The target was a DUF1653 domain-containing protein from Burkholderiales.

Target sequence, possibly a single domain of the protein: MMASRSPEDAMQPTPARRYRHYKGGEYEWLCEATYEPDPTVRMTVYRAAANGTVWVRPSAMFHEMVEVDGRQVPRFAPID

Starting antibody Fv, with the heavy and light chains each numbered sequentially: VH: QVQLTESGPGLVAPSQSLSITCTVSGFSLTKYGVHWVRQPPGKGLEWLVVILYFGVKEYNSALKSRLSISKDNSKSQVFLKMNSLQTDDTAMYYCARSGHRLYWGQGTTLTVSS VL: DIELTQSPATLSVTPGDSVSLSCRASQSIENLLHWYQQKSHESPRLLIKYASTLESGIPSRFSGSGSGTDFTLSINSVETEDFGMYFCQQLYSAKLTFGGGTKLEIK

A model of the two together, with the target as the first chain:
């Protein structure tokens, strides 16, 4: 991992606001939270554009690559 | 009460593979991850790998090509495998529950000797 | 990966002395740092959580301070049972790292 300064002091990337799931569907990134039992786990909270449902999953899983037809693609790909 | 117990082979020849089992009680592997950490004799602690509660794994980059980790939630067991053992892999191997603090097992000694 | 550098490598003291041990992180880890004591042939024992919170059952002569990159473990009036190794550990990342340790030994 590249060491980085605090968010204000570094070229810290800003999360994209909108994403497309690899099975289809668009989602709005809302915030990131901490998993209370294990603070080393960050959670991504996001909303489905189609019906407004708010979901949560571990951030590592949100940003994970998945295999589709022999290719590695993001589970959620930024679209903004 | 949180408990973790490591069970491994004790003595292994160079070039062989290590398999160690961590058996846990007092918590669920569906809520907490488990880390593996080793300590060579007279030396410091070296983090090896974690399997997080949701199945995602993170590895010590220098050792990643030789490590694998898996678990069986229903048996409360976590499994470490390390390939291509060398004599400098001789160490105490610990499993530890993740969280606000680590809960350590007692450790199991691995000796890699010709 | 986040590196933790502990200093000094060895402290030689007489019981009753007060000491401070240093841990420096290669990047800010906020207050996400723990201190452990380890005696020969034992698993690590947690002393201090989150830079400054004393773990239940740990004597009050132990204290911790710091945030960001610079952290200190202090022992006020070292007792004979305090000799051994001391490690810092960050939990800013799920890829945990430990400092190299400071050996506290009798002079």
């Amino acid at each position: 991992m590249m060491a980085s300064r605090s968010p204000e002091d570094a070229m810290q990337p800003t999360p994209a606001r909108r994403y497309r799931h690899y099975k289809g569907g668009e989602y709005e990134w809302l915030c990131e939270a901490t998993y209370e039992p294990d603070p080393t786990v960050r959670m991504t909270v996001y909303r489905a554009a189609a019906n407004g449902t708010v979901w949560v999953r571990p951030s590592a899983m949100f940003h994970e690559m998945v295999e589709v037809d022999g290719r590695q693609v993001p589970r959620f790909a930024p679209i903004d | 009460q949180v408990q973790l117990t490591e069970s491994g082979p004790g003595l292994v020849a160079p070039s062989q593979s290590l398999s160690i089992t961590c058996t846990v009680s007092g918590f669920s592997l569906t809520k907490y991850g488990v880390h593996w950490v080793r300590q060579p004799p007279g030396k410091g602690l070296e983090w090896l790998v974690v399997i997080l509660y949701f199945g995602v794994k993170e590895y010590n980059s220098a050792l990643k090509s030789r490590l694998s980790i898996s678990k069986d939630n229903s048996k409360s067991q976590v499994f470490l495998k390390m390939n291509s053992l060398q004599t400098d892999d001789t160490a105490m191997y610990y499993c530890a529950r993740s969280g606000h603090r680590l809960y350590w097992g007692q450790g199991t000694t691995l000796t890699v000797s010709s | 990966d986040i590196e933790l550098t502990q200093s000094p490598a060895t402290l030689s003291v007489t019981p009753g002395d007060s000491v401070s041990l240093s841990c420096r992180a290669s990047q800010s880890i906020e207050n996400l740092l723990h201190w452990y004591q380890q005696k020969s042939h034992e698993s690590p024992r947690l002393l201090i959580k989150y830079a400054s919170t004393l773990e239940s059952g740990i004597p009050s002569r132990f204290s911790g301070s710091g945030s960001g990159t610079d952290f200190t473990l202090s022992i006020n009036s070292v007792e004979t049972e305090d000799f051994g190794m001391y490690f810092c550990q960050q939990l800013y990342s799920a890829k945990l790292t430990f400092g190299g340790g400071t050996k506290l030994e009798i002079k």

All structures and effects described here came from computation, and none was measured by experiment.

In the first trial, heavy E58Y was predicted to make the antibody a better binder of the target than the starting design. Heavy Glu58, in CDR-H2, had made no steady contact with the target. The tyrosine that replaced it only grazed target Ala60, but nearby heavy Leu52 now packed against target Val41. The benefit may have come from this closer fit of CDR-H2, or from removing an acidic side chain near a target surface that is itself acidic. The mutation was kept, and the variant became the baseline for the next comparison.

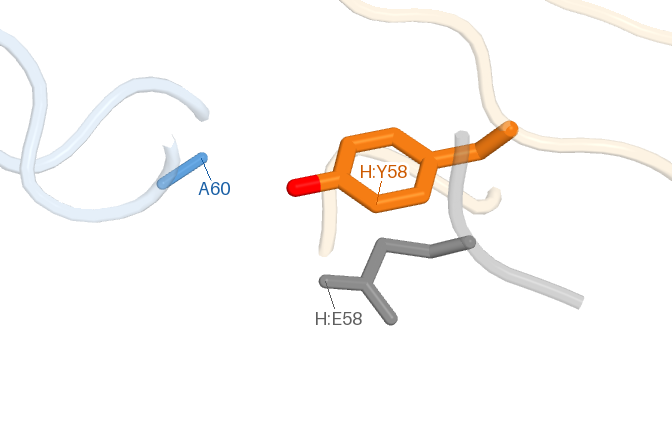
Heavy E58Y beside target Ala60, with the old side chain in gray, the new one in orange and target residues in blue. These views use one predicted model apiece and draw its polar contacts as dashes; the text follows the consensus of the predictions, so the two can differ.

In comparison to the baseline, the antibody carrying heavy Y53F showed no change in predicted affinity. Heavy Tyr53, also in CDR-H2, packed against target Tyr35, and phenylalanine did the same. The two side chains differ only by a hydroxyl group, which therefore appeared to contribute little to this contact. The baseline retained tyrosine.

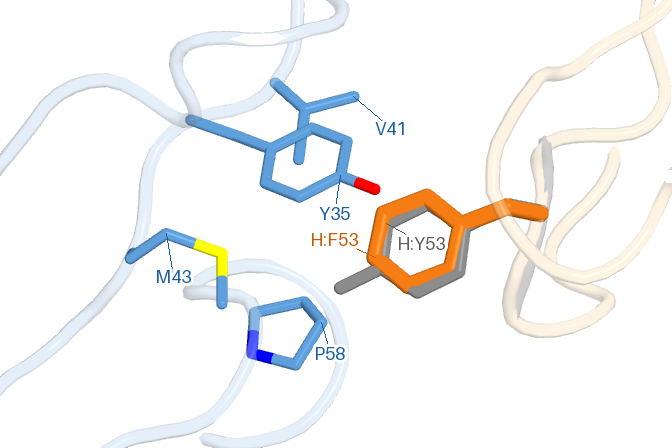
Heavy Y53F with target Tyr35, Val41, Met43 and Pro58.

The modelled interaction with the target was essentially unaffected by heavy L52K. The lysine gave up the packing of heavy Leu52 on target Val41 and instead formed a salt bridge with target Asp38 and a hydrogen bond with Thr40. Charged groups must shed water to pair at an interface, and that cost, together with the lost hydrophobic contact, may have cancelled the value of the new bonds. The mutation was not adopted.

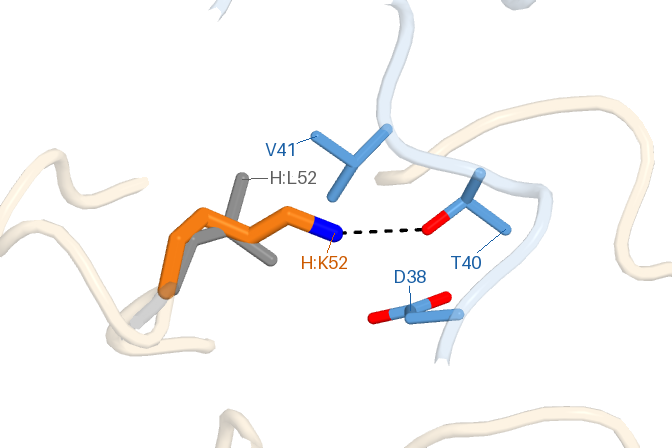
Heavy L52K with target Asp38, Thr40 and Val41, the old binder laid onto the new pose.

Predicted binding stayed level with light S28N. Neither serine nor asparagine at this CDR-L1 position made a steady contact with the target. An exchange of small polar residues away from the interface would be expected to matter little, and the baseline was left as it was.

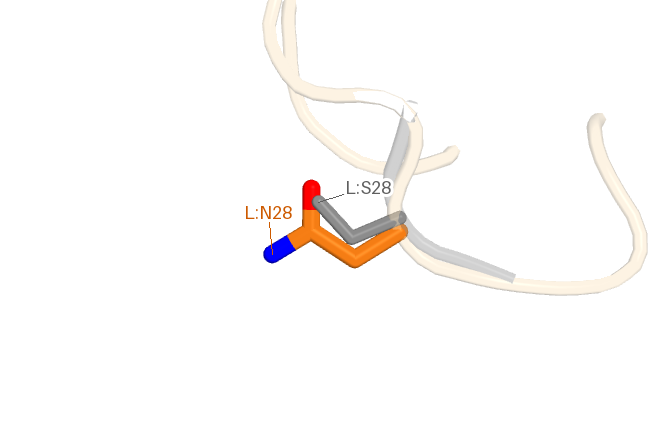
Light S28N, with the old binder laid onto the new pose and no target residue near enough to be drawn.

Relative to the baseline, light E30M made the antibody a poorer binder in the prediction. Light Glu30, in CDR-L1, had formed a salt bridge with Arg5, in a loop near the target's N-terminus. Methionine carries no charge and found no lasting contact to put in its place. Loss of the charge pair was the likely cause, and glutamate was retained.

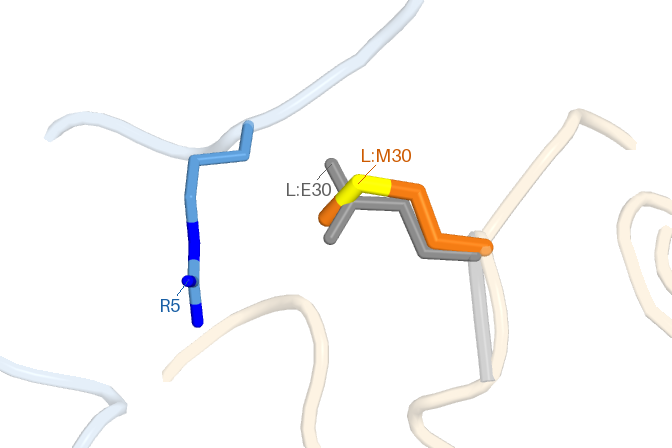
Light E30M and target Arg5, with the old binder laid onto the new pose.

The antibody carrying heavy L52I showed a loss of predicted affinity against the baseline. Isoleucine packed on target Val41 just as leucine had, so the contacts did not explain the result. One possibility was that isoleucine, which branches next to the backbone, fitted this part of CDR-H2 less comfortably than leucine or lysine, neither of which branches there. Leucine stayed in place.

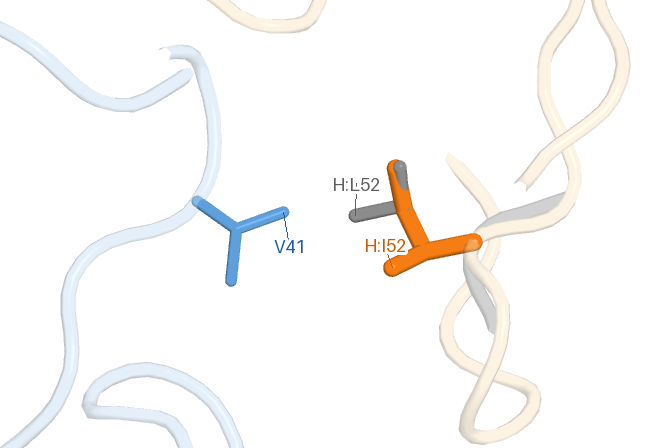
Heavy L52I and target Val41, with the old binder laid onto the new pose.

The computed interaction between the target and the heavy H100T variant suffered. Heavy His100, in CDR-H3, had hydrogen-bonded to both the side chain and the backbone of target Glu36 and had packed on Pro39. Threonine kept none of this and instead made a backbone-to-backbone hydrogen bond with target Pro37.

The pose also shifted. Heavy Val56 came to rest on target Ala60 and heavy Tyr58 on Glu8, but heavy Lys31 lost its backbone hydrogen bond to target Tyr35, and heavy Tyr32 its packing on Pro37. The histidine ring, which offers both a flat surface and hydrogen-bonding nitrogens, thus seemed to help hold the heavy chain against this target loop in a way the shorter threonine could not. The mutation was discarded.

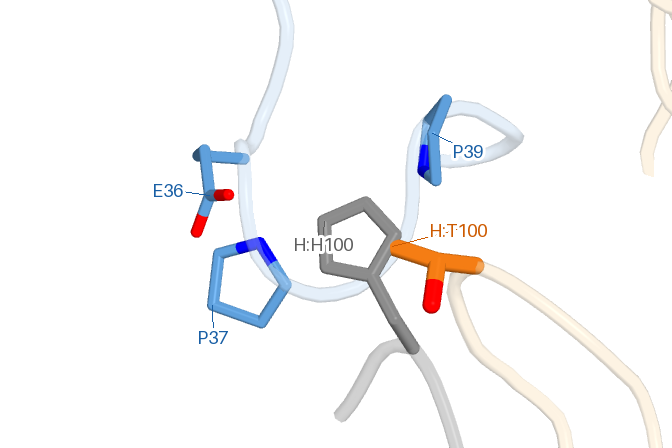
Heavy H100T with target Glu36, Pro37 and Pro39.

With light Y92Q, modelled binding remained about where it had been. Light Tyr92, in CDR-L3, had only brushed target Arg5, and glutamine had no steady contact at all. So marginal a contact was apparently worth little, and the baseline did not change.

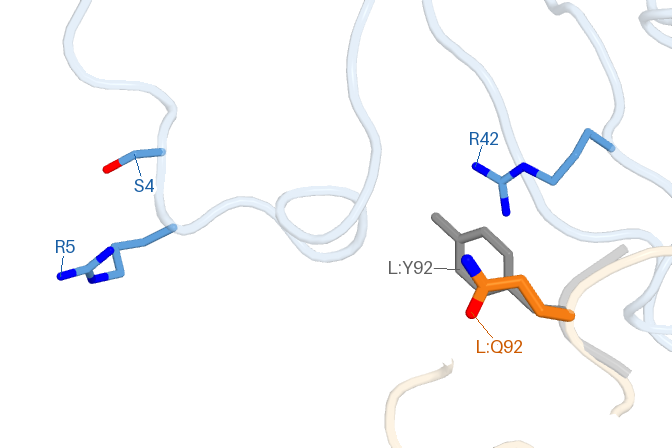
Light Y92Q with target Ser4, Arg5 and Arg42.

Introduced together, heavy K31I and light S93N were predicted to make the antibody a better binder than the baseline. In CDR-H1, heavy Ile31 preserved what lysine had done, namely a backbone hydrogen bond to target Tyr35 and packing on Pro37. In CDR-L3, light Ser93 had made only glancing contact with target Thr40, whereas asparagine packed on Arg5 and Pro7.

The pose shifted, bringing heavy Tyr58 against target Pro7 and Glu8, and light Lys95 against Pro7. Both chains now engaged the helical segment near the target's N-terminus, which plausibly accounted for the gain. Neither mutation was tested alone, so the credit could not be assigned to either. Both were carried into the new baseline.

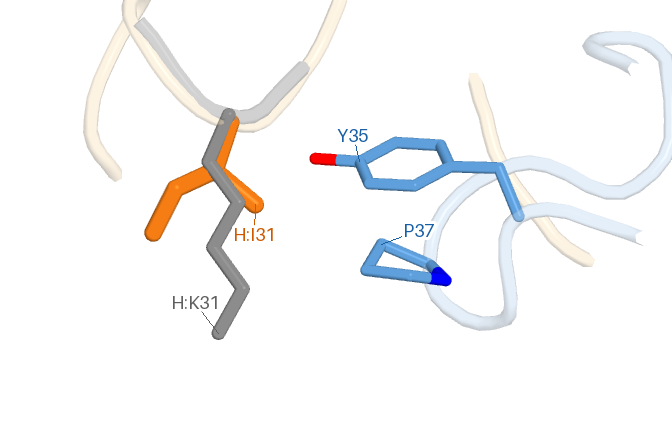
Heavy K31I with target Tyr35 and Pro37, the old binder laid onto the new pose.

Compared with this baseline, the antibody carrying light Y92W had much the same predicted affinity. In the shifted pose, light Tyr92 packed on target Arg5. Tryptophan maintained the packing and added a backbone hydrogen bond with the same residue. Aromatic rings lie well against arginine, but the larger ring and the added bond brought no evident advantage, and tyrosine was kept.

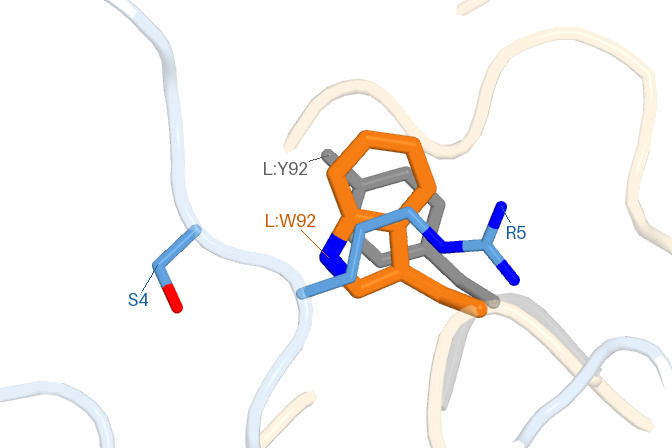
Light Y92W with target Ser4 and Arg5.

The predicted interaction suffered severely when heavy Y53N was combined with heavy F54G. Heavy Asn53 still packed on target Tyr35 and also formed a hydrogen bond with it. Heavy Phe54, however, had lain against a hydrophobic patch made of target Val41, Pro58, Ala60 and Met61, and glycine left only a faint contact with Met61. The pose shifted as well.

Uncovering that patch was the most plausible cause, since glycine has no side chain to bury and also loosens the loop. The mutations were not separated, though, and the loss of the ring at heavy position 53 may have contributed. Neither was carried forward.

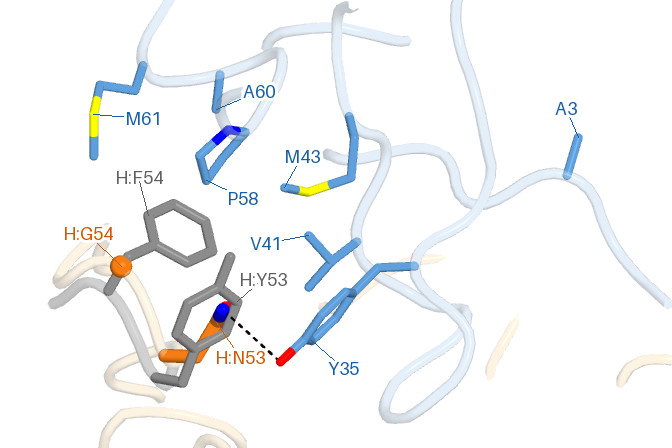
Heavy Y53N and F54G with target residues including Tyr35, Val41, Pro58, Ala60 and Met61.

Given heavy G99W, computed binding dropped sharply. Heavy Gly99, in CDR-H3, had sat in light contact with target Pro37, Asp38 and Pro39. Tryptophan packed on Glu36 and Pro37, but the adjacent heavy His100 lost its hydrogen bond to the backbone of Glu36. The absence of a side chain probably allowed the two loops to approach closely, and the bulky indole appeared to disturb that fit. Glycine was retained.

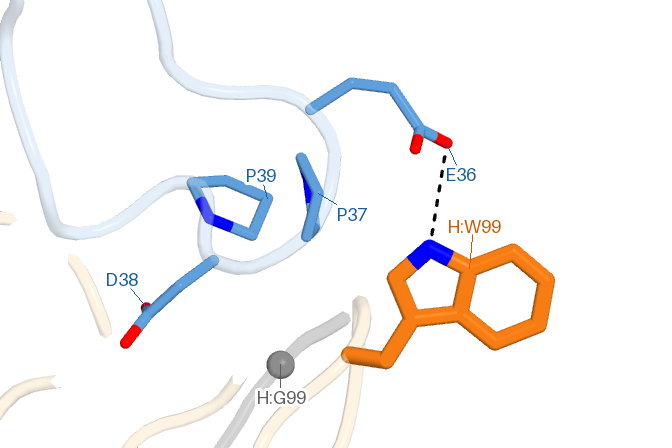
Heavy G99W with target Glu36, Pro37, Asp38 and Pro39.

Relative to the baseline, the pair heavy S98H and light Y50S was predicted to make the antibody a far poorer binder. Heavy Ser98, in CDR-H3, had hydrogen-bonded to target Asp38, while light Tyr50, in CDR-L2, had just reached Pro39. The variant could not be placed on the target with confidence, so no new contacts could be described. Histidine may have been too large for the space beside Asp38, or removal of the tyrosine ring may have left the neighbouring loops less well supported. The trial did not distinguish these explanations, and both mutations were discarded.

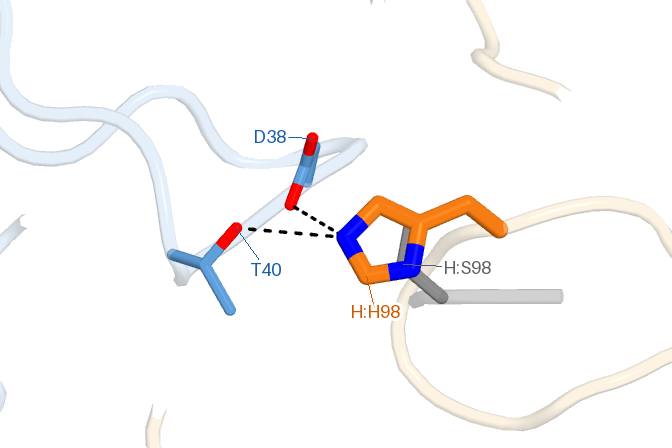
Heavy S98H with target Asp38 and Thr40.

Heavy Y53F was then tried on the current baseline, and the variant showed no appreciable change in predicted affinity. As before, either ring packed on target Tyr35. The hydroxyl thus seemed dispensable both before and after the pose had shifted. Tyrosine again remained.

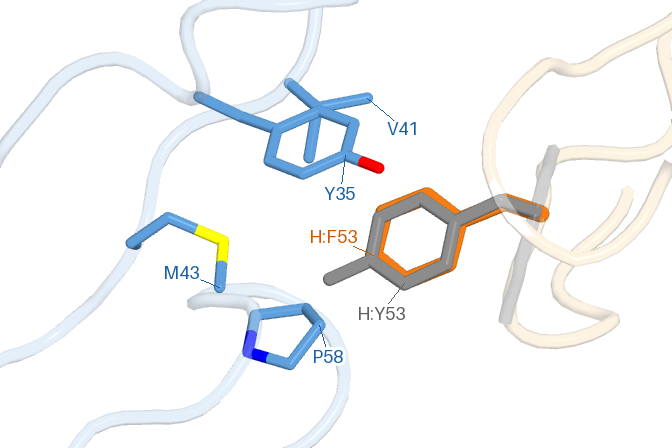
Heavy Y53F beside target Tyr35, with Val41, Met43 and Pro58 also drawn.

The modelled interaction between the target and the light Y92F variant was likewise unaffected. Where tyrosine had packed on target Arg5, phenylalanine only skimmed it. Glutamine, tryptophan and phenylalanine had each now performed about as well as tyrosine, which suggested that this position contributed little through its side chain. The mutation was not adopted.

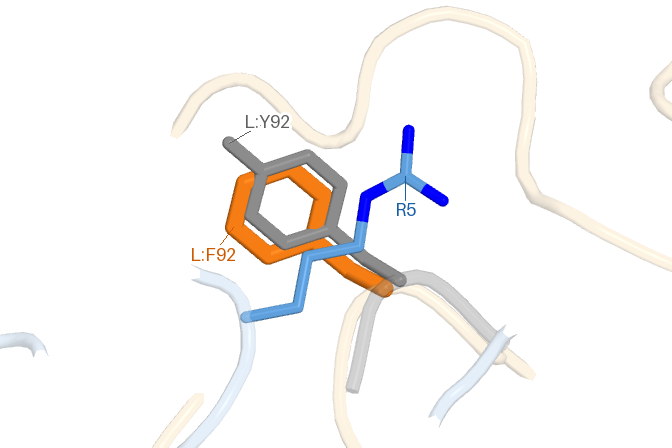
Light Y92F and target Arg5.

Predicted binding rose with heavy V56K. Heavy Val56, in CDR-H2, had no steady contact with the target in the baseline. The longer, positively charged lysine reached target Glu8 and formed a salt bridge. Unlike the lysine tried at heavy position 52, it gained its charge pair without surrendering an existing contact, which may explain the different outcomes. The mutation was incorporated into the baseline.

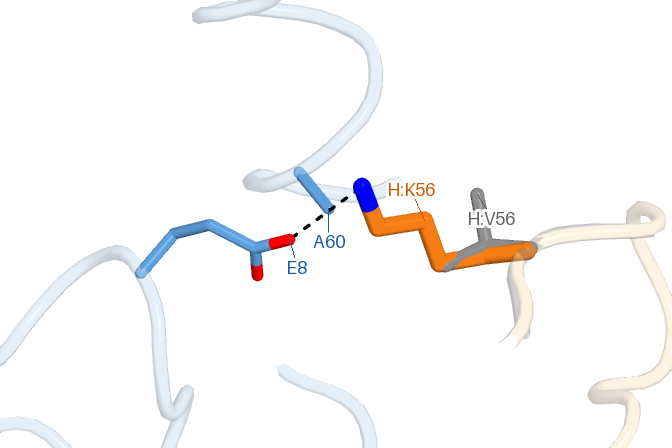
Heavy V56K with target Glu8 and Ala60.

Relative to that baseline, heavy Y32R gave a binder predicted to be equivalent. Heavy Tyr32, in CDR-H1, packed on target Pro37. Arginine preserved this packing and added a hydrogen bond to the backbone of the proline. The cost of ordering and desolvating a long, charged side chain may have offset the extra bond, and tyrosine was retained.

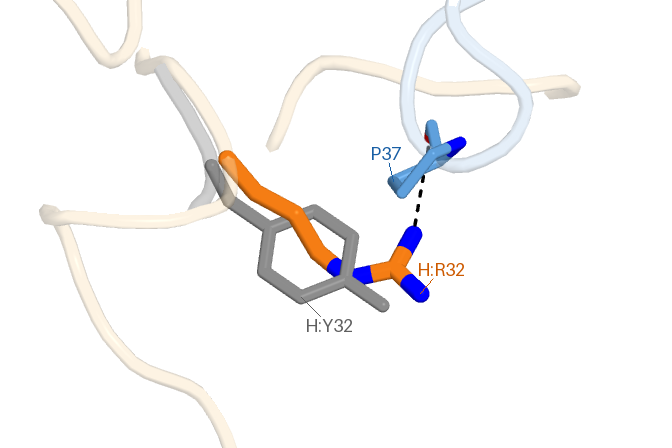
Heavy Y32R and target Pro37.

When heavy G99W was introduced into the current baseline, the antibody showed a large loss of predicted affinity. Glycine had again lain lightly against target Pro37, Asp38 and Pro39, and this time the tryptophan variant yielded no reliable pose. The result agreed with the earlier inference that there was too little room here for a large side chain. The mutation was rejected.

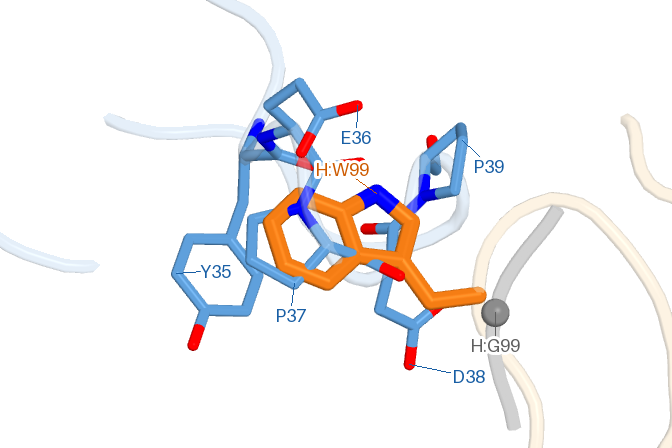
Heavy G99W with target Tyr35 through Pro39, the variant laid onto the earlier design's pose.

The best design overall carried heavy K31I, V56K and E58Y together with light S93N. It was predicted to bind far better than the starting antibody, and its interface was modelled with confidence.

Final sequence: VH: QVQLTESGPGLVAPSQSLSITCTVSGFSLTIYGVHWVRQPPGKGLEWLVVILYFGKKYYNSALKSRLSISKDNSKSQVFLKMNSLQTDDTAMYYCARSGHRLYWGQGTTLTVSS VL: DIELTQSPATLSVTPGDSVSLSCRASQSIENLLHWYQQKSHESPRLLIKYASTLESGIPSRFSGSGSGTDFTLSINSVETEDFGMYFCQQLYNAKLTFGGGTKLEIK

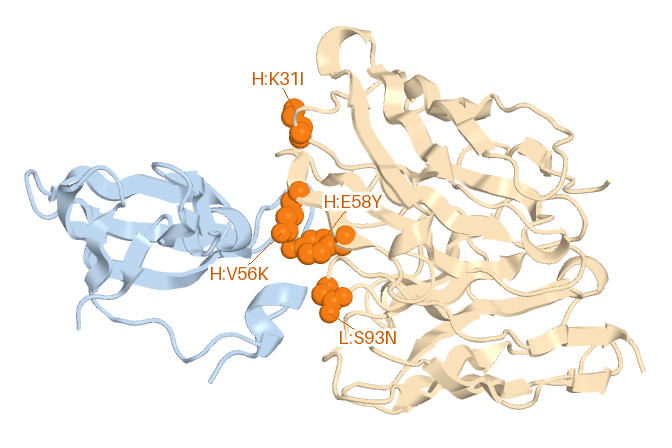
The whole final complex, with the target in pale blue, the binder in pale orange and the side chains that differ from the start as orange spheres.

Taken together, the predictions favored a binder that engaged three regions of the target. At the loop from Tyr35 to Pro39, they favored a close-fitting CDR-H3, with heavy Ser98 hydrogen-bonded to Asp38, glycine at heavy position 99, and heavy His100 bonded to Glu36 and packed on Pro39. Heavy positions 31 and 32 supported this by packing on Pro37, the former also making a backbone hydrogen bond to Tyr35, and either tyrosine or phenylalanine served at heavy position 53. At the hydrophobic patch of target Val41, Pro58, Ala60 and Met61, the favored arrangement was a large nonpolar side chain, heavy Phe54, with heavy Leu52 alongside on Val41, although lysine was tolerated at position 52.

The predicted gains lay mainly around the third region, target Arg5 to Glu8. Here the models favored heavy Lys56 paired with Glu8, and heavy Tyr58 packed on Pro7 and Glu8 and hydrogen-bonded to the latter. Light Asn93, introduced only alongside heavy Ile31, lay against Arg5, Ser6 and Pro7, with light Leu32 and Lys95 adding packing on Arg5 and Pro7, respectively. Glutamate was preferred to methionine at light position 30, although its salt bridge to Arg5 was not among the final contacts. Light positions 28 and 92 accepted every substitution tried.

The predictions disfavored bulk at heavy position 99, threonine at 100, isoleucine at 52, joint removal of the rings at heavy 53 and 54, and heavy S98H combined with light Y50S. An added hydrogen bond or salt bridge was not enough by itself: the changes that paid off extended the interface while leaving the contacts with the central loop and the hydrophobic patch intact.